Nanobody variants against a thioredoxin-dependent peroxiredoxin

The surface this nanobody covers on its target, a eukaryotic thioredoxin-dependent peroxiredoxin, consists mostly of loops, with a few strand residues among them. It mixes prolines and aliphatic side chains with polar and charged ones. All structures and binding outcomes here are computed predictions, and none comes from an assay.

Target sequence: MVDPDEKDSSGNPVPSRALHIVGPDKKIKLSFLYPASTGRNMDEVLRALQSLQKASMFKIATPANWKPRDPVVISPSVTDEQAKEMFPAGYQTVDLPSNKKYLRLTNV

Starting nanobody: QLQLVESGGGLVQAGGSMRLSCAASGTIDDYLVGWHRQAPGKQRELVALILFDLPDYDDSVKGRFTISRDNTKNTVYLQMNSLKVEDTAVYYCAAIYIDIYGRAYWGQGTQVTVSS

Predicted structure:
């Protein structure tokens, strides 16, 4: 059964046992697969969409159990110089043991 | 409390390969996981880290070492190729919880000895 009110980012209906988030390029970015006995959580779908959109816009990743107002992690591939430019409002650093690599947390 | 157990160390000839494993007692999804090493008389140094699936390496091991994770086994690996005598050290696995406090858990270490 297809839920006629549920659409991907390209406006296509999705099956009731699976939900796919499709990007503007019409490629699947995320899939949810549920047994027939498990209904969707639409708040979770929207949370996942916001995470994908933010990762598309910035070089960040969302931690486990992330909610849209929670901090995100700046990718380790982003240098400190790049991070200052990309996140001018700043970020919090958590020192890693033994050297100058940092866990860097910010809001986006 | 998260417990980490390293394995796979031992004696290897220079130019050889070795794979280290770090088995965690629980899910590591919320952790930044890394390998550190300490040679005798030296400070402990970061070798490689993996944030989710995003690896990063110390310059001294780039192109020779590969970090990876298998979340279904709660295990992180360090594949070490083209080993040099200077890679001789005790290798430690560390998991750092991803939050503003950065609580860290350490393994007991595994010895890697590279002979010429």
């Amino acid at each position: 059964m297809v839920d006629p009110d549920e659409k991907d980012s390209s406006g296509n209906p999705v099956p009731s046992r699976a939900l796919h988030i499709v990007g503007p390029d019409k490629k699947i970015k995320l899939s949810f697969l549920y047994p027939a006995s498990t209904g969707r959580n639409m708040d979770e779908v929207l949370r996942a969409l916001q995470s994908l959109q933010k990762a598309s816009m910035f070089k960040i990743a969302t931690p486990a159990n992330w909610k849209p107002r929670d901090p995100v992690v700046i990718s380790p591939s982003v240098t400190d110089e790049q991070a200052k430019e990309m996140f001018p409002a700043g970020y919090q650093t958590v020192d890693l043991p033994s050297n100058k690599k940092y866990l860097r947390l910010t809001n986006v | 409390q998260l417990q980490l157990v390293e394995s796979g160390g031992g004696l290897v000839q220079a130019g050889g390969s070795m794979r280290l494993s770090c088995a965690a007692s629980g899910t590591i999804d919320d952790y930044l996981v890394g390998w550190h090493r300490q040679a005798p008389g030296k400070q402990r140094e970061l070798v490689a880290l993996i944030l989710f699936d995003l690896p990063d390496y110390d310059d001294s091991v780039k192109g020779r070492f590969t970090i990876s994770r298998d979340n279904t086994k709660n295990t992180v690996y360090l594949q070490m190729n083209s080993l040099k005598v200077e890679d001789t050290a005790v290798y430690y696995c560390a998991a750092i919880y991803i939050d503003i406090y950065g609580r860290a858990y350490w393994g007991q270490g595994t010895q890697v000895t590279v002979s010429s």

Numbering runs sequentially along each chain, without an antibody scheme. Mutations are always in the binder, whose variable loops are CDR1, CDR2 and CDR3. Each variant is made from and compared with the reference, the best design so far.

1. L32M changes a CDR1 leucine that grazes target Leu96 and Leu103, and I98V shortens a CDR3 isoleucine resting on target Pro63 and Leu103. Is predicted binding better, worse or the same? Result: Better, and this variant becomes the reference. Met32 packs against both leucines, while Val98 keeps its partners and adds target Val73. The nonpolar surfaces may fit more closely, though neither mutation can be credited alone.

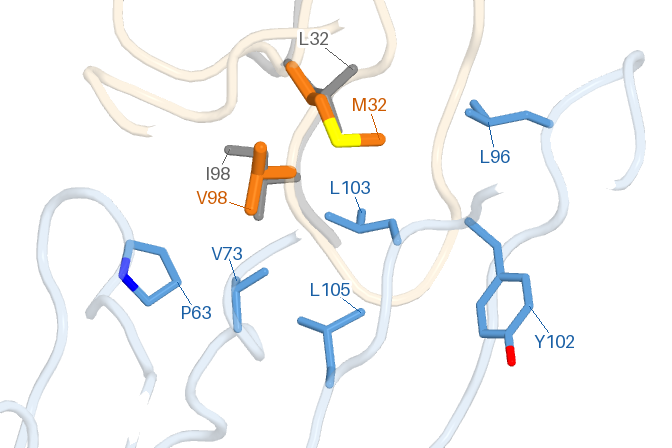
I98V and L32M near target Pro63, Val73, Leu96 and Leu103, with old side chains gray, new ones orange and target residues blue. These views use one predicted model apiece and draw its polar contacts as dashes; the description keeps to bonds found in a majority of the models.

2. D30F replaces a CDR1 aspartate lying against target Ala64, and F52L a CDR2 phenylalanine against target Ala61. Is the pair predicted to be harmful or helpful? Result: Harmful, apparently, so the reference stays. The variant has no reliable modelled placement, and no new contacts show which mutation is responsible.

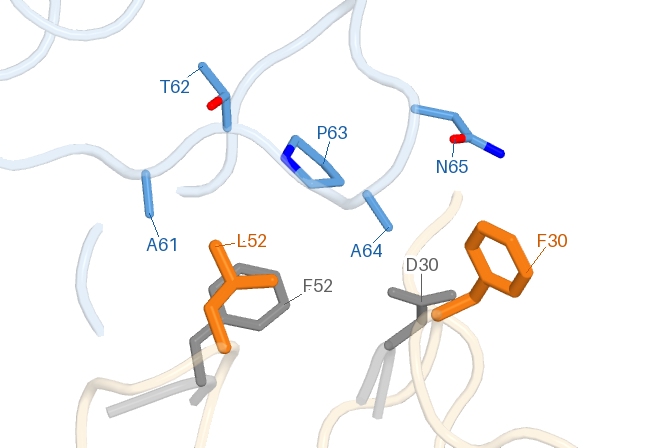
F52L and D30F beside the target stretch from Ala61 to Asn65.

3. In CDR2, Leu51 contacts target Val73 and Pro76, and Phe52 contacts target Ala61; in CDR3, Gly102 just reaches target Val94. What would you expect L51M, F52T and G102M together to do to binding? Result: Probably weaken it greatly. No dependable complex emerges. Losing the aromatic ring may contribute, but the three effects cannot be separated here.

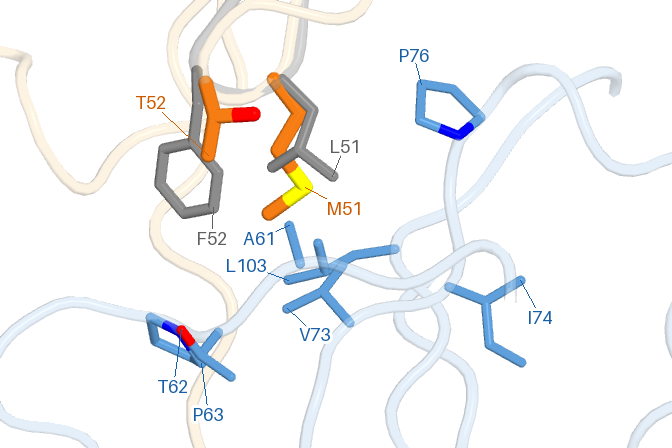
L51M and F52T overlaid on the reference pose, near target Ala61, Val73 and Pro76.

4. CDR3 Asp99 lightly touches target Val94, Leu103 and Leu105. With D99M, does the modelled binder become less sticky? Result: Yes, it is predicted to be much less sticky. Its position on the target becomes uncertain. Since the aspartate makes so little contact, it may serve to shape the loop or keep that segment facing water.

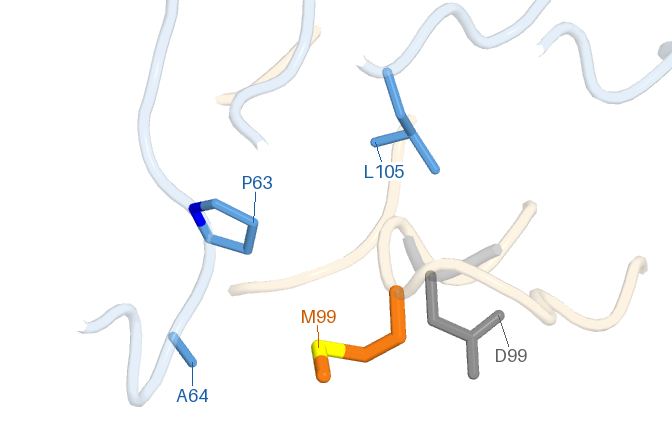
D99M with target Pro63, Ala64 and Leu105.

5. L49K changes a CDR2 leucine on target Pro76 and Lys101. In CDR3, Y97K replaces a tyrosine grazing target Leu103, and I100P an isoleucine that packs against target Gln92 and hydrogen-bonds to it through the backbone. Is this variant better, worse or the same? Result: Far worse in predicted binding, with no trustworthy pose. Charge near nonpolar surface could be costly, as could proline's rigid backbone and missing amide hydrogen.

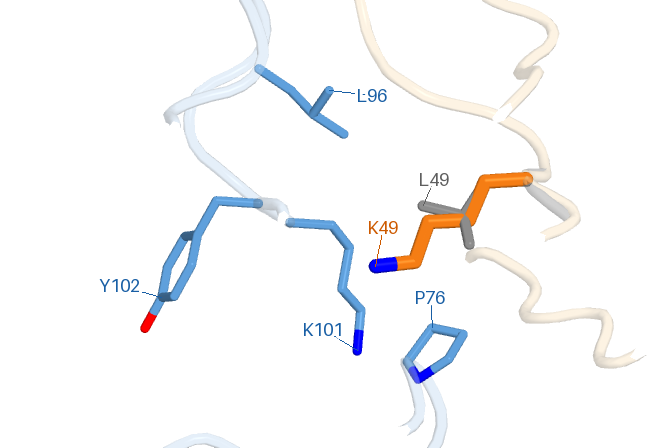
L49K overlaid on the reference pose, near target Pro76, Lys101 and Tyr102.

6. Binder Asp30 meets target Ala64, CDR3 Ile96 rests on target Leu96, and binder Gly102 brushes target Val94. Is combining D30K, I96V and G102S harmful or helpful? Result: Very harmful, according to the prediction. No convincing arrangement is found, so contacts cannot distinguish among the charge reversal, the shortened side chain and the lost glycine.

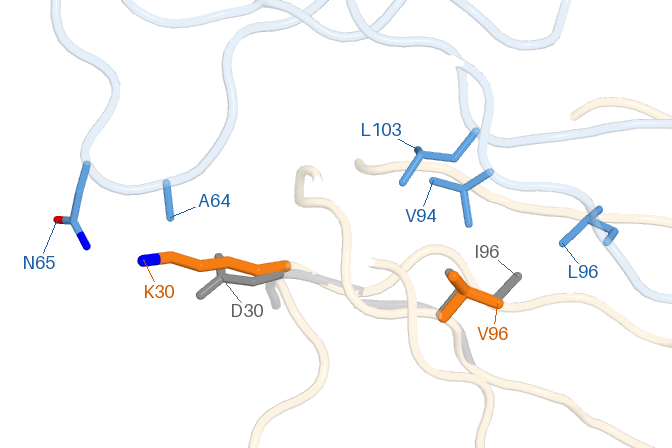
D30K and I96V overlaid on the reference pose, near target Ala64, Val94 and Leu96.

7. G102M alone adds a side chain to the CDR3 glycine beside target Val94. What should it do to binding strength, if anything? Result: Probably weaken it. Met102 packs against target Val94, Leu103 and Leu105, but the binder shifts. Framework Arg44 and Leu46 gain backbone hydrogen bonds to target Asn99, and Leu46 meets target Tyr102. Meanwhile binder Met32 loses target Leu96, and binder Leu46 and Leu49 lose target Lys101. The added bulk seems to force a less favorable fit.

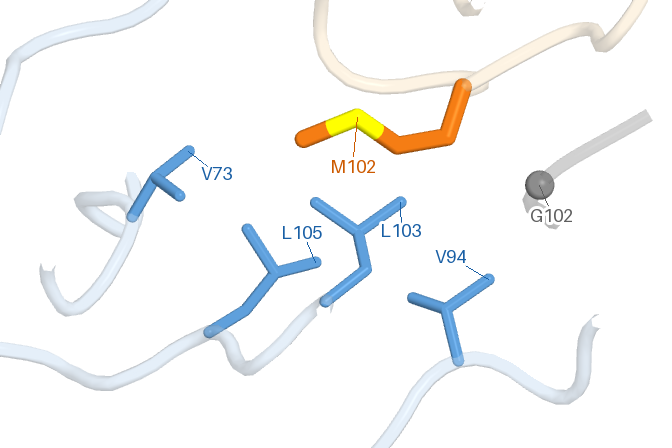
G102M among target Val73, Val94, Leu103 and Leu105.

8. CDR2 Leu49 and Leu54 both lie against target Pro76, and Leu49 also meets target Lys101. With L49Y and L54R, does the binder become less sticky? Result: Yes, it is computed to be far less sticky. It cannot be placed with confidence. Larger, more polar side chains may suit the proline ring poorly, although either mutation could be the cause.

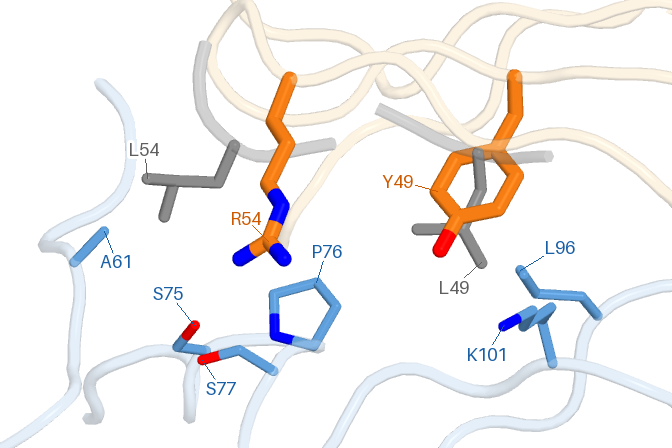
L49Y and L54R around target Ser75, Pro76, Ser77 and Lys101.

9. F52Y adds a hydroxyl to the CDR2 ring that rests on target Ala61. Is predicted binding better, worse or the same? Result: Better, and Tyr52 is carried forward. The ring still contacts Ala61. Binder Met32, Leu46 and Leu49 all gain target Tyr102, with Met32 giving up target Leu96 and the leucines giving up target Lys101. No hydrogen bond from the hydroxyl to the target appears, so the benefit may come from this repacking.

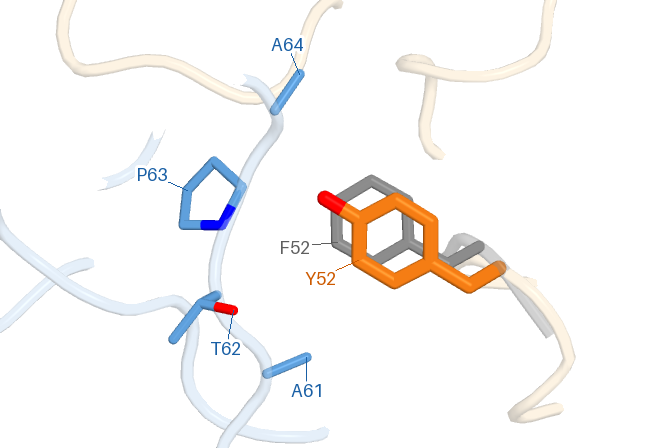
F52Y beside target Ala61, Thr62, Pro63 and Ala64.

10. Binder Met32 now contacts target Tyr102 and Leu103, binder Ile96 contacts target Val94 and Leu103, and binder Tyr97 skims that same leucine. Are M32L, I96V and Y97K together harmful or helpful? Result: Harmful, as modelled. Leu32 and Val96 turn to target Leu96, Val96 also meets target Pro97, and Lys97 remains peripheral. Gains elsewhere include a hydrogen bond from binder Asp30 to the backbone of target Ala64. However, binder Val98 loses target Val73, and binder Ile100 its hydrogen bond to target Gln92. These losses may outweigh the gains.

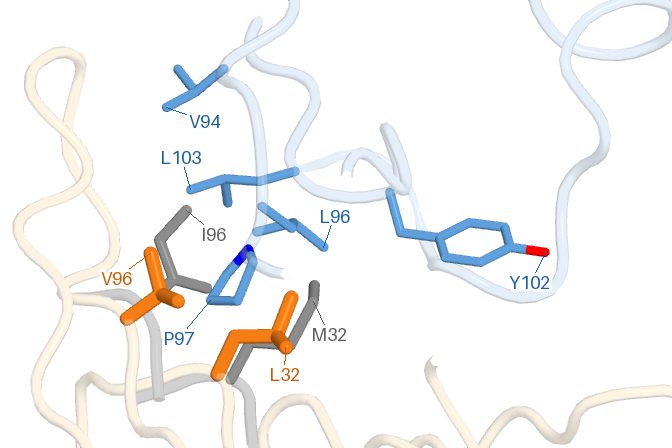
I96V and M32L with target Leu96, Pro97, Tyr102 and Leu103.

11. I96E puts an acid in place of the CDR3 isoleucine against target Val94 and Leu103. What effect on binding would you expect? Result: Probably a severe weakening. No reliable pose is obtained. A carboxylate here would likely have to shed water with no compensating partner among these nonpolar side chains.

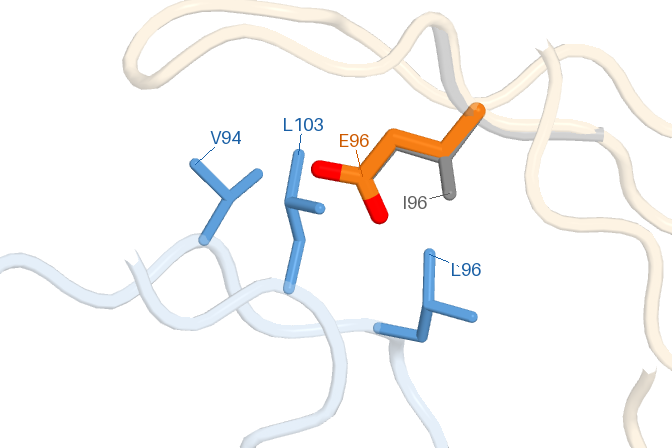
I96E overlaid on the reference pose, near target Val94, Leu96 and Leu103.

12. I96Y swaps the same isoleucine, on target Val94 and Leu103, for an aromatic residue. Does the binder become less sticky? Result: Yes, much less sticky in the prediction. Its placement is again unresolved, and the ring is plausibly too large for the space.

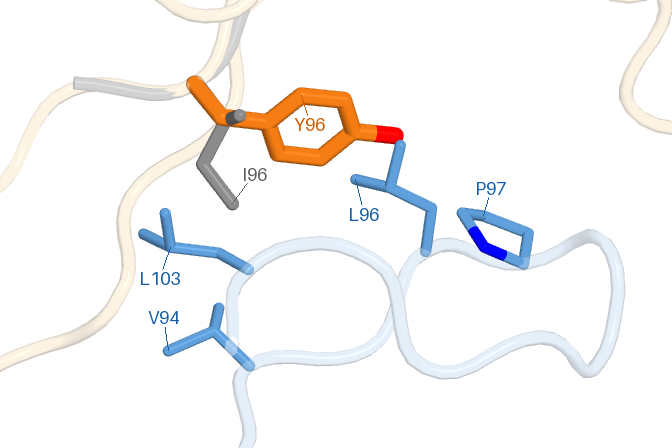
I96Y with target Val94, Leu96, Pro97 and Leu103.

13. I96V alone removes one carbon from that isoleucine next to target Val94 and Leu103. Is predicted binding better, worse or the same? Result: Better, making this the reference. Val96 contacts target Leu96 and Tyr102 instead, suggesting that a compact nonpolar residue fits best. The setbacks in variants 6 and 10 therefore probably reflect the accompanying mutations or their combination with valine.

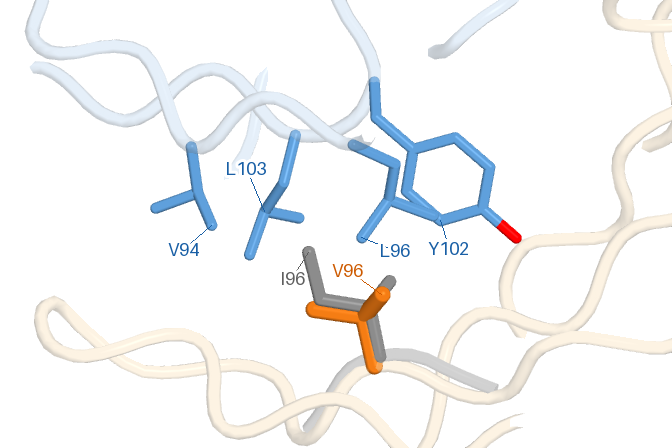
I96V with target Val94, Leu96, Tyr102 and Leu103.

14. Y52F removes the hydroxyl from the CDR2 tyrosine on target Ala61. Is it predicted to be harmful or helpful? Result: Very harmful, apparently, so Tyr52 stays. Phe52 still packs against Ala61, leaving the size of the drop unexplained by contacts. The direction agrees with variant 9.

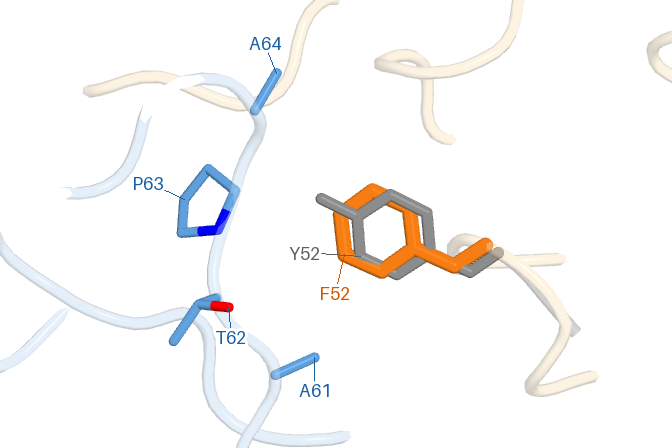
Y52F beside the target stretch from Ala61 to Ala64.

15. M32E replaces the CDR1 methionine on target Tyr102 and Leu103, and D99H the CDR3 aspartate skirting target Val94, Leu103 and Leu105. What would you expect of binding? Result: Probably much weaker, with no credible complex. Charge in a nonpolar cluster is one possible cause; losing Asp99, already costly in variant 4, is another.

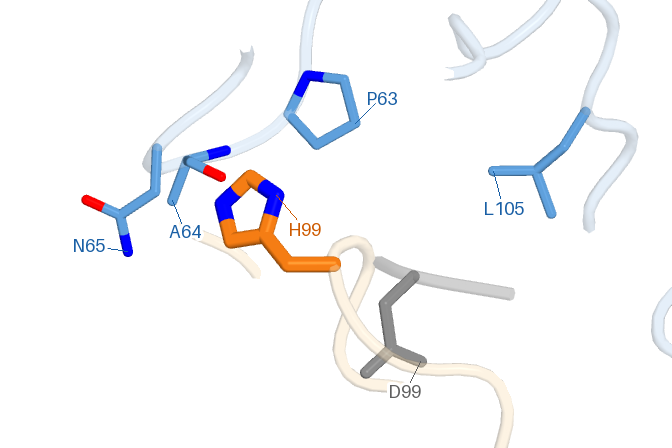
D99H overlaid on the reference pose, near target Pro63, Ala64 and Leu105.

16. CDR1 Gly34 makes a backbone hydrogen bond to target Tyr102, CDR2 Asp56 lies on target Pro76, and binder Asp99 grazes target Val94, Leu103 and Leu105. With G34M, D56Y and D99F, does the binder become less sticky? Result: Yes, far less sticky by computation. The pose is uncertain. Crowding at position 34 or the loss of Asp99 could be responsible, but no mutation is isolated.

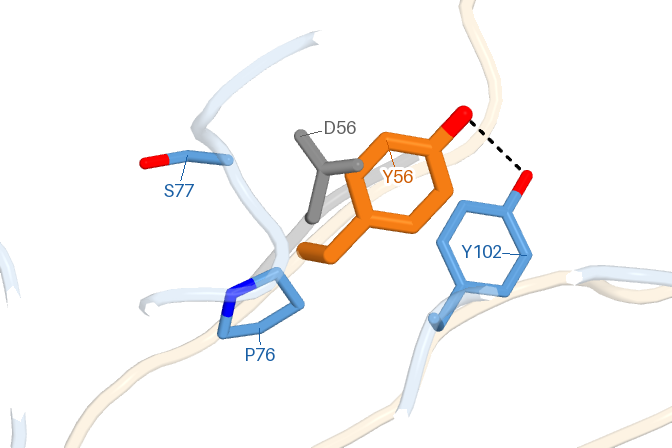
D56Y with target Pro76, Ser77 and Tyr102.

17. D56V replaces the CDR2 aspartate on target Pro76 with a small, branched, nonpolar residue. Is predicted binding better, worse or the same? Result: Far worse, and no dependable contacts are available to explain it. Simply making this position hydrophobic seems insufficient.

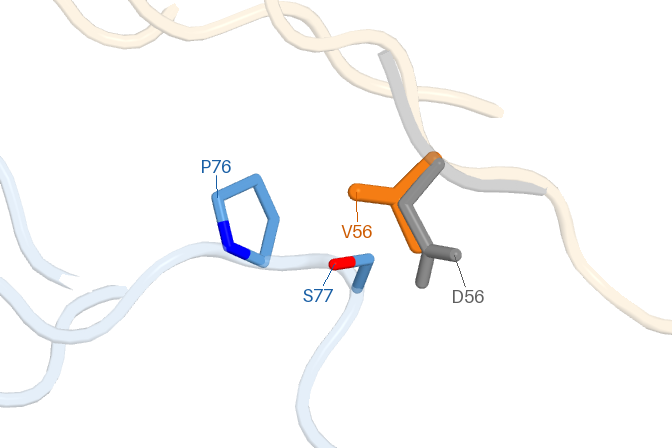
D56V overlaid on the reference pose, near target Pro76 and Ser77.

18. Binder Asp56 contacts target Pro76; in CDR3, the Ile100 backbone hydrogen-bonds to target Gln92, and Ala104 just reaches target Leu96. Are D56Y, I100K and A104E together harmful or helpful? Result: Helpful, by prediction, and all three are kept. Tyr56 stays on Pro76, while Lys100 only brushes target Gln92, Val94 and Leu105. Glu104 packs against target Leu96 and Pro97 and hydrogen-bonds to both backbone and side chain of target Ser98. Binder Leu54 moves from target Pro76 to Ser75, and framework Trp106 leaves target Leu96 and Pro97. The new hydrogen bonds and an aromatic ring against proline are plausible benefits, though their shares are unknown.

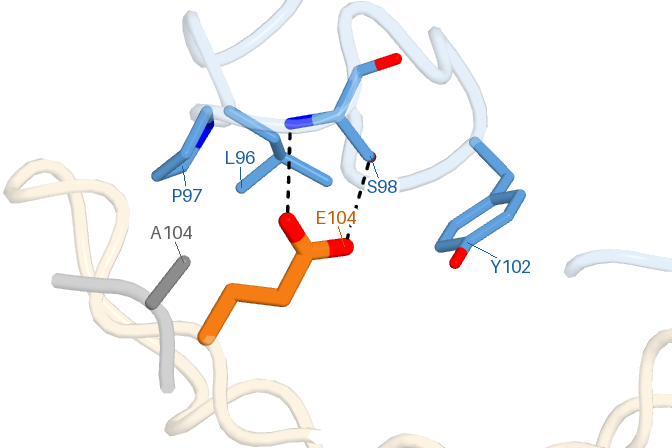
A104E with target Leu96, Pro97, Ser98 and Tyr102.

Variant 18 is the best design overall, with predicted binding far better than the start. It carries L32M, F52Y, D56Y, I96V, I98V, I100K and A104E.

Final sequence: QLQLVESGGGLVQAGGSMRLSCAASGTIDDYMVGWHRQAPGKQRELVALILYDLPYYDDSVKGRFTISRDNTKNTVYLQMNSLKVEDTAVYYCAAVYVDKYGREYWGQGTQVTVSS

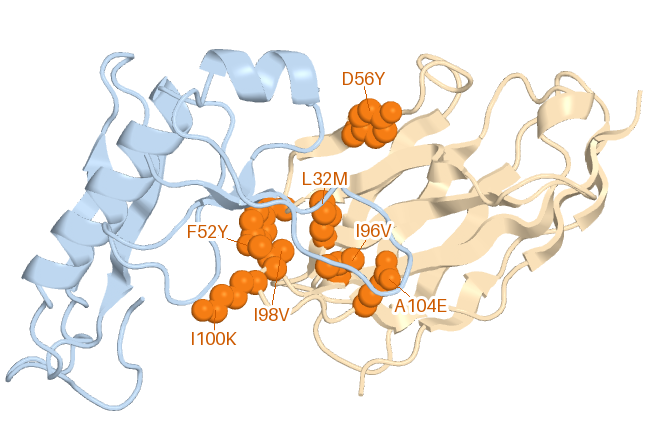
The whole final complex, with the target pale blue, the binder pale orange and side chains that differ from the start as orange spheres.

The predictions favor a closely fitted nonpolar center. Binder Met32 spans target Pro76, Tyr102 and Leu103, and binder Leu49, Leu51 and Tyr56 gather around the same proline. Framework His36 and Leu46 also engage target Tyr102, the histidine with a hydrogen bond. Compact valines suit binder position 96, against target Leu96, and position 98, against target Pro63 and Val73. The predictions also prefer tyrosine over phenylalanine at binder position 52, and a side chain at 104 that can hydrogen-bond to target Ser98. Single mutations support Tyr52 and Val96, whereas the other changes are supported only in combination.

In the binder, the predictions disfavor glutamate or a large ring at 96, methionine in place of Gly102, and valine at 56. Every variant that replaces Asp99 also fares far worse, so it is best retained despite its slight contact with the target.